Nanobody substitutions against an Imm33 domain-containing protein

A tyrosine, set where a proline-glycine loop ran into a strand, marked the site on this target, an Imm33 domain-containing immunity protein from Microbacteriaceae (possibly one domain of a longer chain). The binder was a nanobody of 120 residues. Every structure and binding outcome described here came from computation, and nothing was measured.

Target sequence: MDGELTVGASLSLIGGAWSWPVHGLRHPPTTHTTGWYLWTGELSDADDFFLPWHLSHVLERLPLLGRVLESPPGSRFVVAPGYEDVWHDPSLSDV

Starting nanobody: EVQLAESGGGLVEPGGSLRLSCAASGRGFFILTMGWGRQAPGKQRELVATIKYSGRTDYVDSVKGRFTISRDNAKNTVYLQMNSLKPEDTAVYYCNALYLDSDSELPDSWGQGTQVTVSS

Residues are numbered sequentially along each chain, without an antibody numbering scheme. That tyrosine was the target's Tyr83, and in the starting model the binder's Leu32 lay against it, while Phe30, also in CDR1, rested on the target's Pro21 and His23. In CDR2, the binder's Lys52, Ser54 and Arg56 gathered around the target's Asp85, and Tyr53 lay on the target's Val78 and Trp87. In CDR3, the binder's Leu100 met the target's Trp20, Pro21 and Ala80, and Leu106 touched the target's Gly82. Each trial was made on the best design so far, called the parent, and compared with it.

In trial 1, T33R was predicted to weaken binding. The binder's Thr33, in CDR1, had only grazed the target's Tyr83, and with arginine there the complex could not be modelled reliably. A long, charged side chain may have been hard to accommodate in this parent, but no contacts were available to show it.

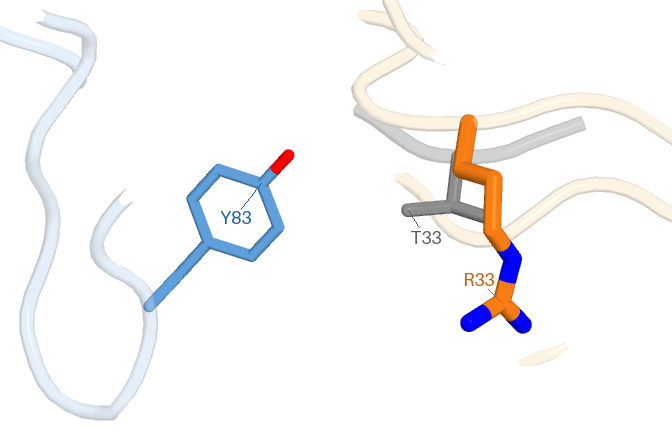
T33R beside the target's Tyr83, with the old side chain in gray, the new one in orange and target residues in blue. Throughout, dashed lines are the polar contacts of just the one model drawn; the text goes by what most predictions agree on, which may be fewer bonds.

Trial 2 paired Y53I/L106W, and computed binding went down. The binder lost the aromatic ring that had covered the target's Val78 and Trp87, and took on a bulky indole where leucine had met the target's Gly82. No dependable binding mode emerged, and either substitution could have been responsible.

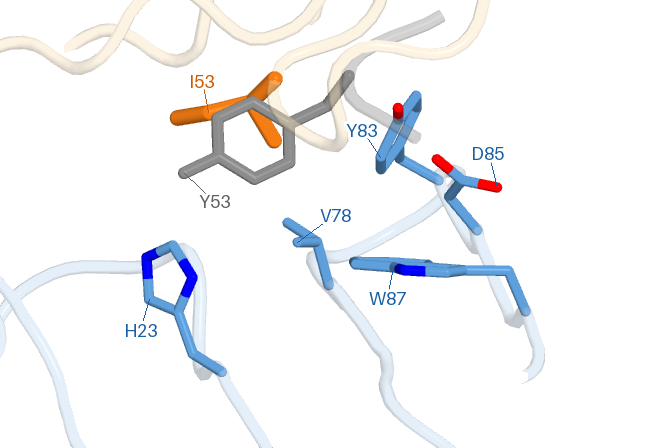
Y53I with the target's Val78, Tyr83, Asp85 and Trp87.

With L100W/E105Q in trial 3, predicted affinity increased. The binder's Trp100 kept the leucine's contacts with the target's Trp20 and Ala80 and exchanged Pro21 for Pro81. A broad indole plausibly suited this nonpolar patch, since aromatic rings stack well on proline. The binder's Tyr53 also gained a backbone hydrogen bond to the target's Asp85. Position 105 made no lasting contact as glutamate or glutamine, though this trial could not separate the two substitutions. Both were carried forward.

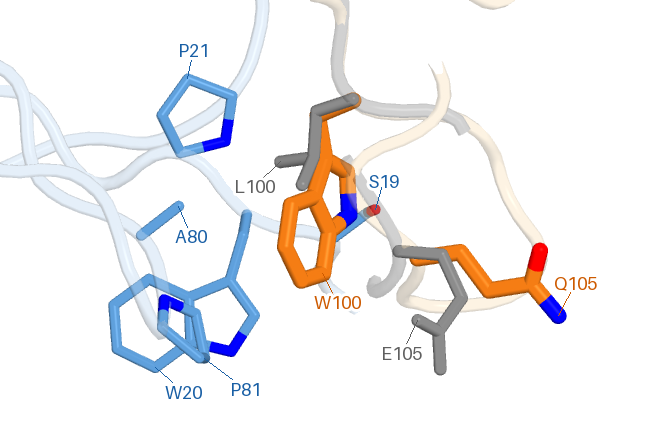
L100W/E105Q with the target's Trp20, Pro21, Ala80 and Pro81.

Y53R, in trial 4, was predicted to diminish binding sharply. The binder's Tyr53 had lain across the target's Val78 and Trp87 while its backbone bonded to Asp85, and the arginine variant had no trustworthy placement. Although that aspartate was close, the side chain had faced nonpolar surface, which probably favored a ring over a charge.

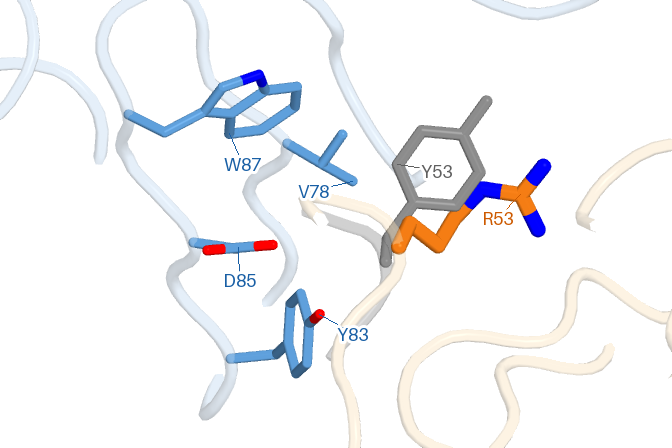
Y53R among the target's Val78, Tyr83, Asp85 and Trp87.

Trial 5 tested Y53K, and computed binding fell. Lysine likewise left the binder's position on the target uncertain. It offered no flat face to the target's Val78 and Trp87, so the same inference applied as for arginine.

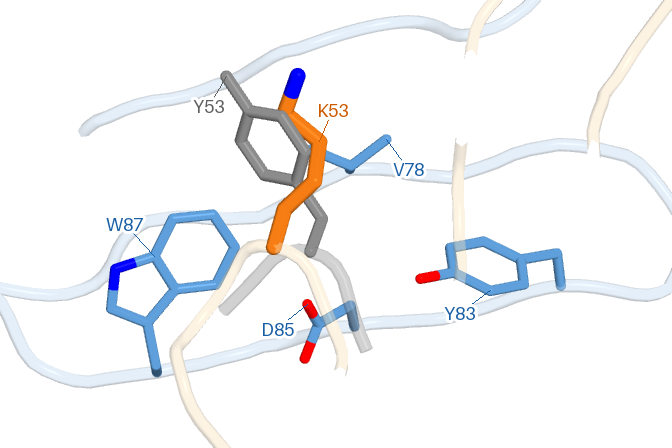
Y53K near the target's Val78, Tyr83, Asp85 and Trp87.

In trial 6, T33R/R56S was predicted to strengthen binding. The binder's Arg56 had formed a salt bridge with the target's Asp85 and a hydrogen bond to the backbone of Val86, and serine kept neither. Arg33 only brushed the target's Tyr83, as threonine had, while the binder's Trp100 gained a hydrogen bond to the target's Ser19. These contacts did not readily explain the gain. T33R alone had fared poorly on an earlier parent and R56S was not tested alone, so neither could be credited, but the salt bridge was evidently dispensable here. The pair joined the parent.

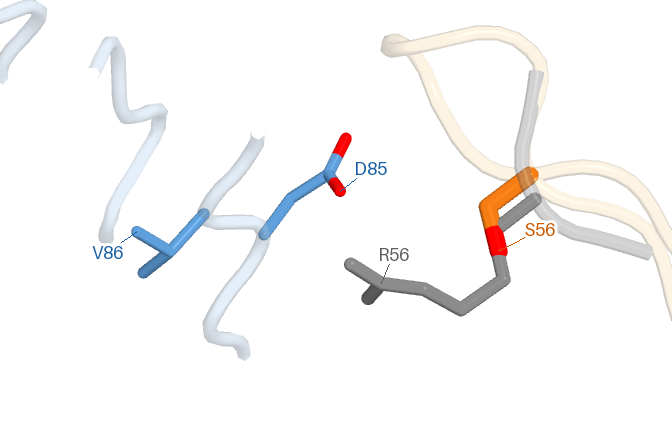
R56S beside the target's Asp85 and Val86.

Predicted affinity decreased in trial 7 with L32P/Y53F. The binder's Pro32 retained the packing and backbone hydrogen bond to the target's Tyr83 but lost Leu32's contact with Pro21. Phe53 lay on the target's Trp87, without the Val78 contact or the backbone bonds to Tyr83 and Asp85 that Tyr53 had made in this parent. The binder's Phe30 picked up Val78, and Trp100 reached Tyr83 but let go of Ser19, all on the target. The lost hydrogen bonds and shorter reach at position 32 were both plausible causes.

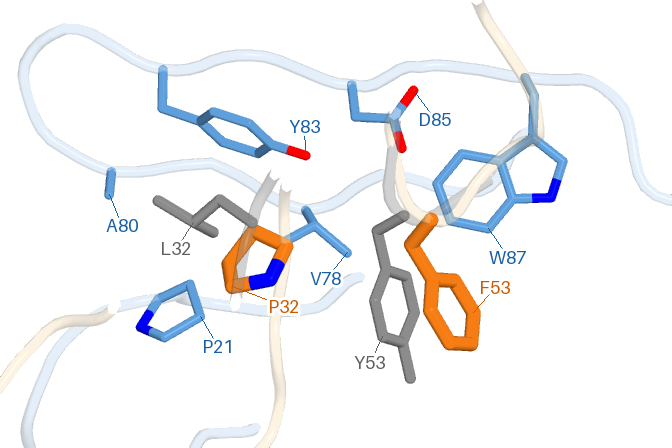
L32P/Y53F with the target's Pro21, Val78, Tyr83, Asp85 and Trp87.

Trial 8 introduced S102K in CDR3, and computed binding went up. The binder's Ser102 had skimmed the target's Ser19, whereas lysine had no stable partner. Elsewhere, the binder's Leu98 and Leu106 settled on the target's Tyr83, and Phe30 on the target's Val78. The binder's Tyr53 gave up Val78 and its backbone bond to Tyr83, and Trp100 lost its bond to Ser19. The benefit seemed indirect, perhaps through loop shape or added positive charge near an acidic target. Lys102 was kept.

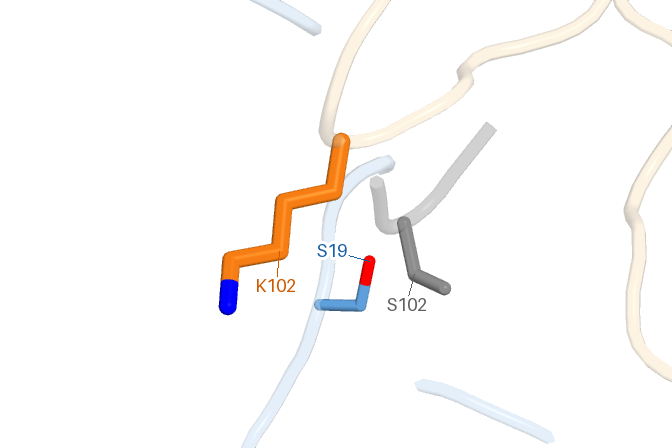
S102K near the target's Ser19.

L32V/Y53F, in trial 9, was predicted to weaken binding greatly. The binder's shorter Val32 held on to the target's Tyr83 but no longer reached Pro21, and Phe53 stayed on the target's Trp87 without the backbone bond to Asp85. The binder's Lys52 and Leu98 both came away from Tyr83, and Lys52 lost a hydrogen bond to the backbone of the target's Glu84. Trp100 of the binder gained Pro21, but two conservative substitutions together appeared to have loosened the fit around Tyr83.

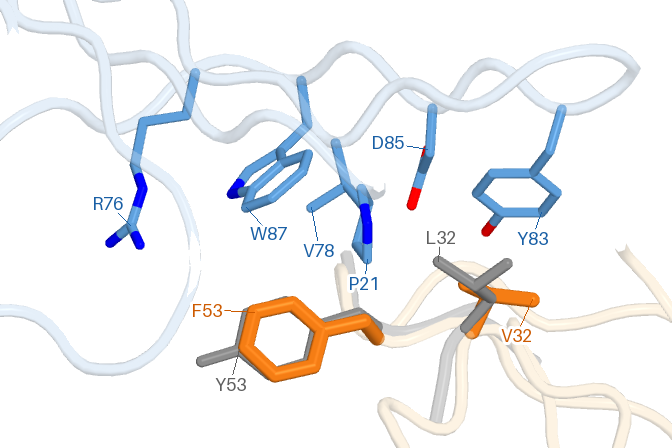
L32V/Y53F with the target's Pro21, Val78, Tyr83, Asp85 and Trp87.

In trial 10, S104D left predicted affinity about the same, and the parent was retained. The binder's Ser104 had no regular contact, and aspartate only just reached the target's Ser19. The binder's Tyr53 returned to the target's Val78 and Tyr83, while Phe30 left Val78 and Leu98 and Leu106 left Tyr83. This undid much of the rearrangement from trial 8 at no clear cost, suggesting that the two arrangements were nearly equivalent.

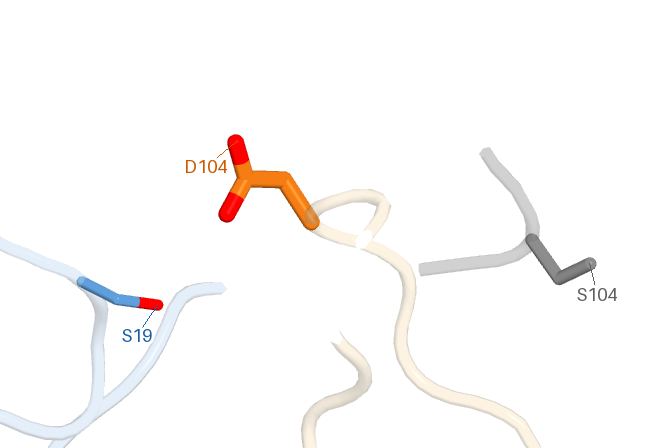
S104D near the target's Ser19, with the old binder laid onto the new pose.

Computed binding dropped steeply in trial 11, with L32S/W100R. The binder's Leu32 had bridged the target's Pro21 and Tyr83, and Trp100 had covered the target's Trp20, Ala80 and Pro81. With a small polar residue and a charged one in their places, no reliable complex was found. Removing nonpolar surface from both patches was the likely cause, though the share of each was unknown.

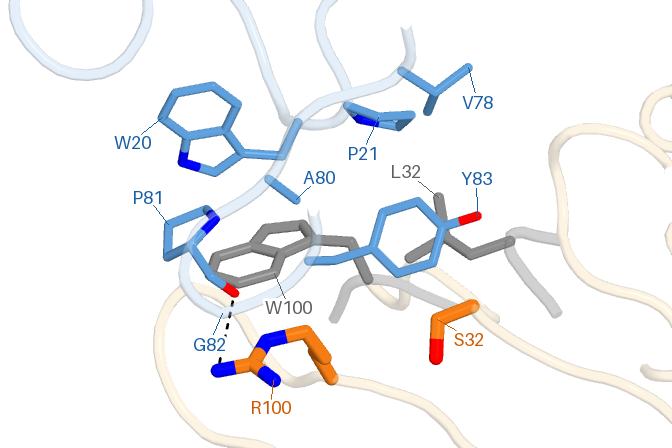
L32S/W100R with the target's Trp20, Pro21, Ala80, Pro81 and Tyr83.

Trial 12, S54F/L106Q, was predicted to diminish binding severely. The binder's Ser54 had hydrogen bonded to the target's Asp85 through both backbone and side chain while tucked against Trp87. Phenylalanine lacked the hydroxyl and needed much more room. Glutamine at the binder's position 106 put a polar amide where leucine had lain on the target's Gly82 and Tyr83. The variant's placement was too uncertain to tell which mattered more.

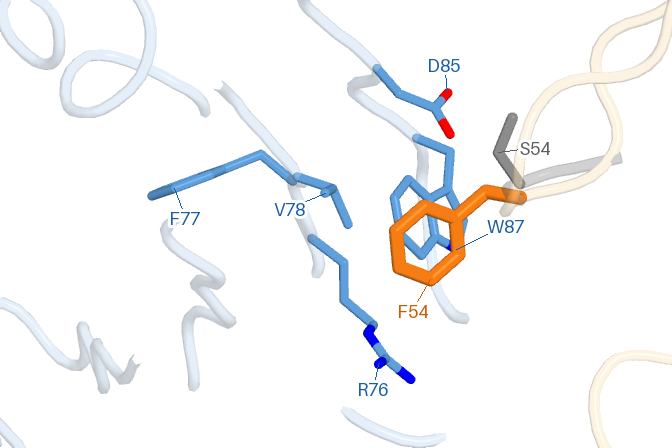
S54F with the target's Val78, Asp85 and Trp87, the variant laid onto the earlier design's pose.

In trial 13, W100L restored the starting residue, and predicted affinity decreased markedly. The binder's Leu100 touched the target's Trp20, Pro21 and Ala80 but missed Pro81. The binder's Leu32 lost the target's Pro21, and Lys52 and Leu98 lost the target's Tyr83, although Tyr53 regained Val78 and its backbone bond to Tyr83. This single substitution isolated the value of the tryptophan, whose larger ring system probably both filled its patch and steadied neighboring contacts.

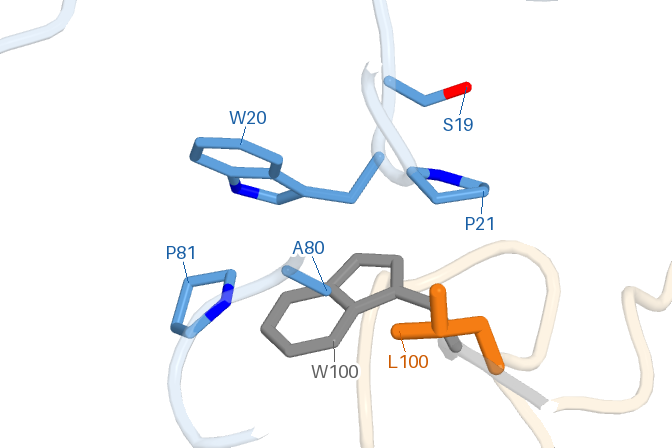
W100L against the target's Trp20, Pro21, Ala80 and Pro81.

P107G in trial 14 made little difference to computed binding and was not adopted. Neither residue engaged the target from this CDR3 position. The binder's adjacent Leu106 slipped off the target's Gly82 and Tyr83, and Phe30 off Val78, while Tyr53 recovered Val78 and Tyr83 and Trp100 bonded to Ser19. The loop apparently tolerated extra flexibility here, and the Leu106 contacts looked expendable.

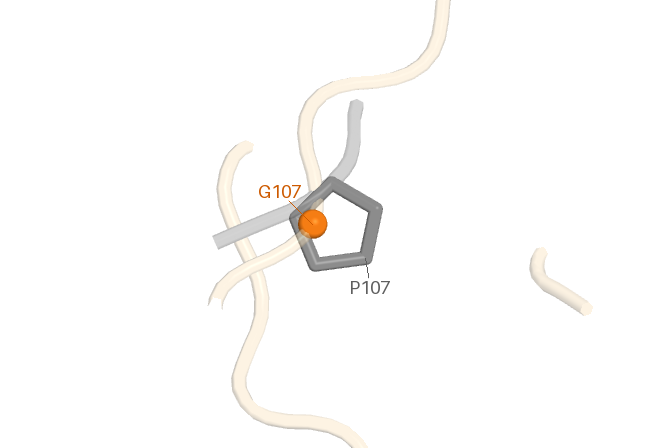
P107G, with no target residue close enough to be drawn.

With L32M/Y53F in trial 15, computed binding went far down. The binder's Met32 reproduced the leucine's contacts with the target's Pro21 and Tyr83, but Phe53 again lacked the backbone bond to the target's Asp85. The binder's Lys52 lost Tyr83, and Leu106 lost the target's Gly82 and Tyr83. Y53F was common to three unfavorable pairs, which cast suspicion on it, but it was never tested alone. Since the missing bond came from the backbone, any role for the tyrosine hydroxyl was probably indirect.

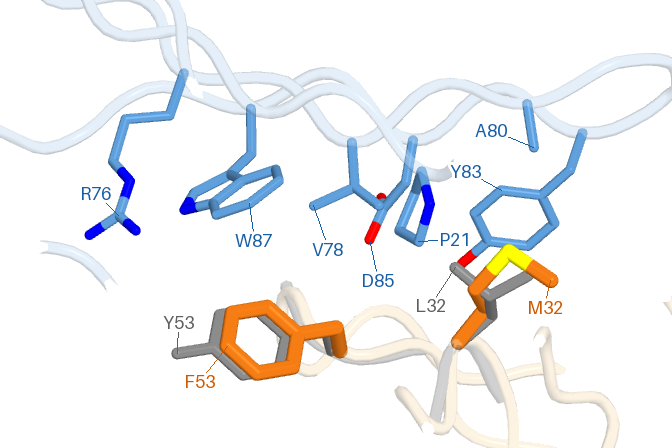
L32M/Y53F with the target's Pro21, Val78, Tyr83, Asp85 and Trp87.

In trial 16, F30Q/W100V was predicted to weaken binding substantially. The binder's Phe30 had spanned the target's Pro21, His23 and Val78, and glutamine kept only Pro21. Val100 touched the target's Trp20 and Pro21 but fell short of Ala80 and Pro81. The binder's Leu106 moved to Ala80, Leu98 left the target's Tyr83, and Tyr53 regained Val78 and Tyr83. Those shifts seemed a poor substitute for two aromatic side chains.

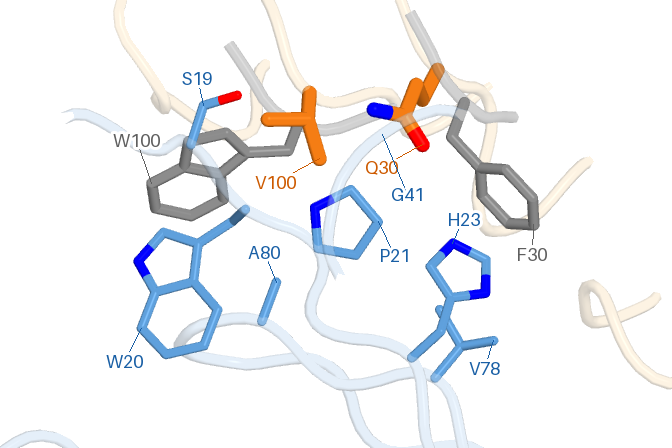
F30Q/W100V with the target's Trp20, Pro21, His23, Val78 and Ala80.

Trial 17 combined F30G/L32E, and predicted affinity fell sharply. The binder's Gly30 lost all the phenylalanine's contacts. Glu32 still lay on the target's Pro21 and Tyr83 and kept its backbone bond, but brought a negative charge to a largely nonpolar surface. The binder shifted, with its Phe29 meeting the target's Gly41 and its Leu98 and Leu106 coming away. The missing ring and the poorly suited charge could each have contributed.

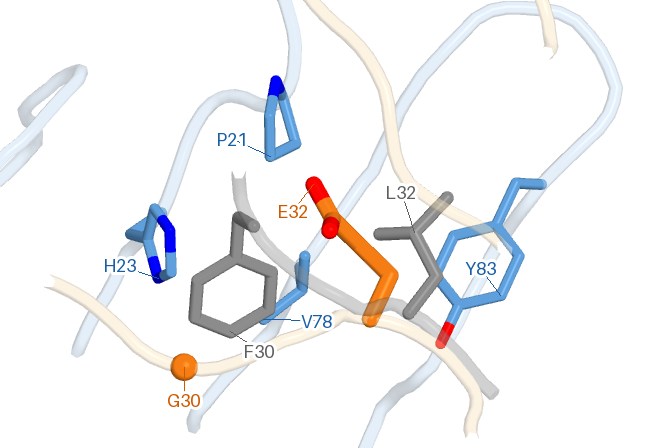
F30G/L32E with the target's Pro21, His23, Val78 and Tyr83.

In trial 18, W100L/Q105E reversed the substitutions of trial 3, and computed binding went down heavily. The binder's Leu100 reached only the target's Trp20 and Pro21, and position 105 remained out of contact. The binder's Phe30, Leu32 and Lys52 lost the target's Val78, Pro21 and Tyr83 respectively, while Tyr53 regained Val78 and Tyr83. W100L alone had already caused a large predicted loss, so the glutamate was not needed to explain this one.

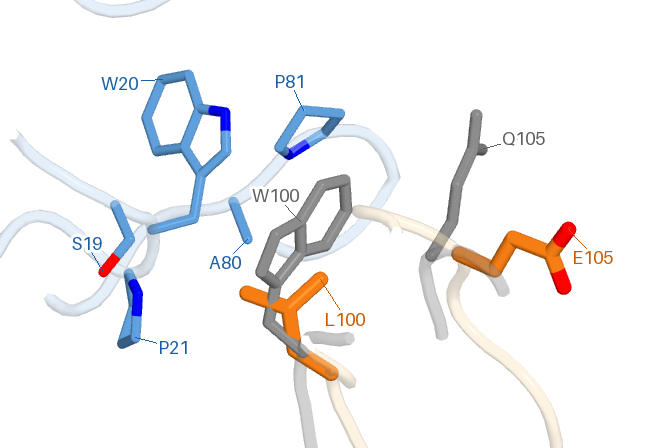
W100L/Q105E with the target's Trp20, Pro21, Ala80 and Pro81.

The best design overall was the parent from trial 8, carrying T33R/R56S/L100W/S102K/E105Q. Its predicted binding was far stronger than that of the starting nanobody, and its interface was modelled with moderate confidence.

Final nanobody: EVQLAESGGGLVEPGGSLRLSCAASGRGFFILRMGWGRQAPGKQRELVATIKYSGSTDYVDSVKGRFTISRDNAKNTVYLQMNSLKPEDTAVYYCNALYWDKDSQLPDSWGQGTQVTVSS

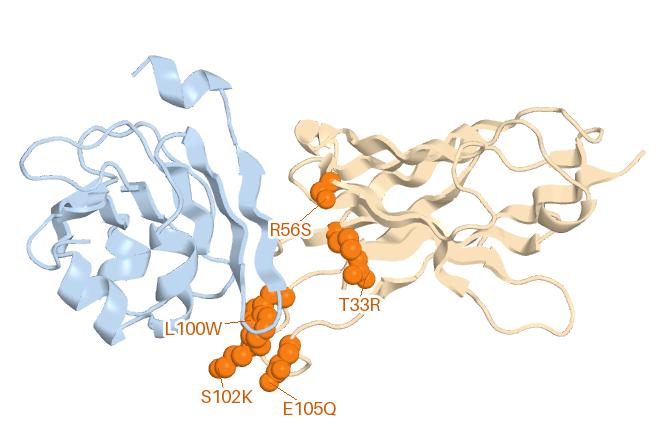
The whole final complex, with the target in pale blue, the binder in pale orange and side chains that differ from the start as orange spheres.

The predictions favored a binder that covered this target's nonpolar patches with broad side chains. The clearest preference was for tryptophan at binder position 100, over the target's Trp20, Ala80 and Pro81. Paired substitutions supported, less directly, keeping the binder's Phe30 on the target's Pro21, His23 and Val78, and its Leu32 between the target's Pro21 and Tyr83. Along the target's strand from Tyr83 to Trp87, the favored arrangement had the binder's Lys52 bonding to the Glu84 backbone, its Tyr53 on Trp87, and its small Ser54 bonding to Asp85. The binder's Leu98 and Leu106 added packing on Tyr83 that could be traded for other contacts. Lysine was favored at binder position 102 without a steady contact, positions 104 and 107 tolerated the changes tried, and the salt bridge from position 56 was unnecessary. The models argued against positive charge at binder position 53 and smaller residues at 100 and, on the evidence of pairs only, against bulk at 54 or polar and very small residues at 30 and 32.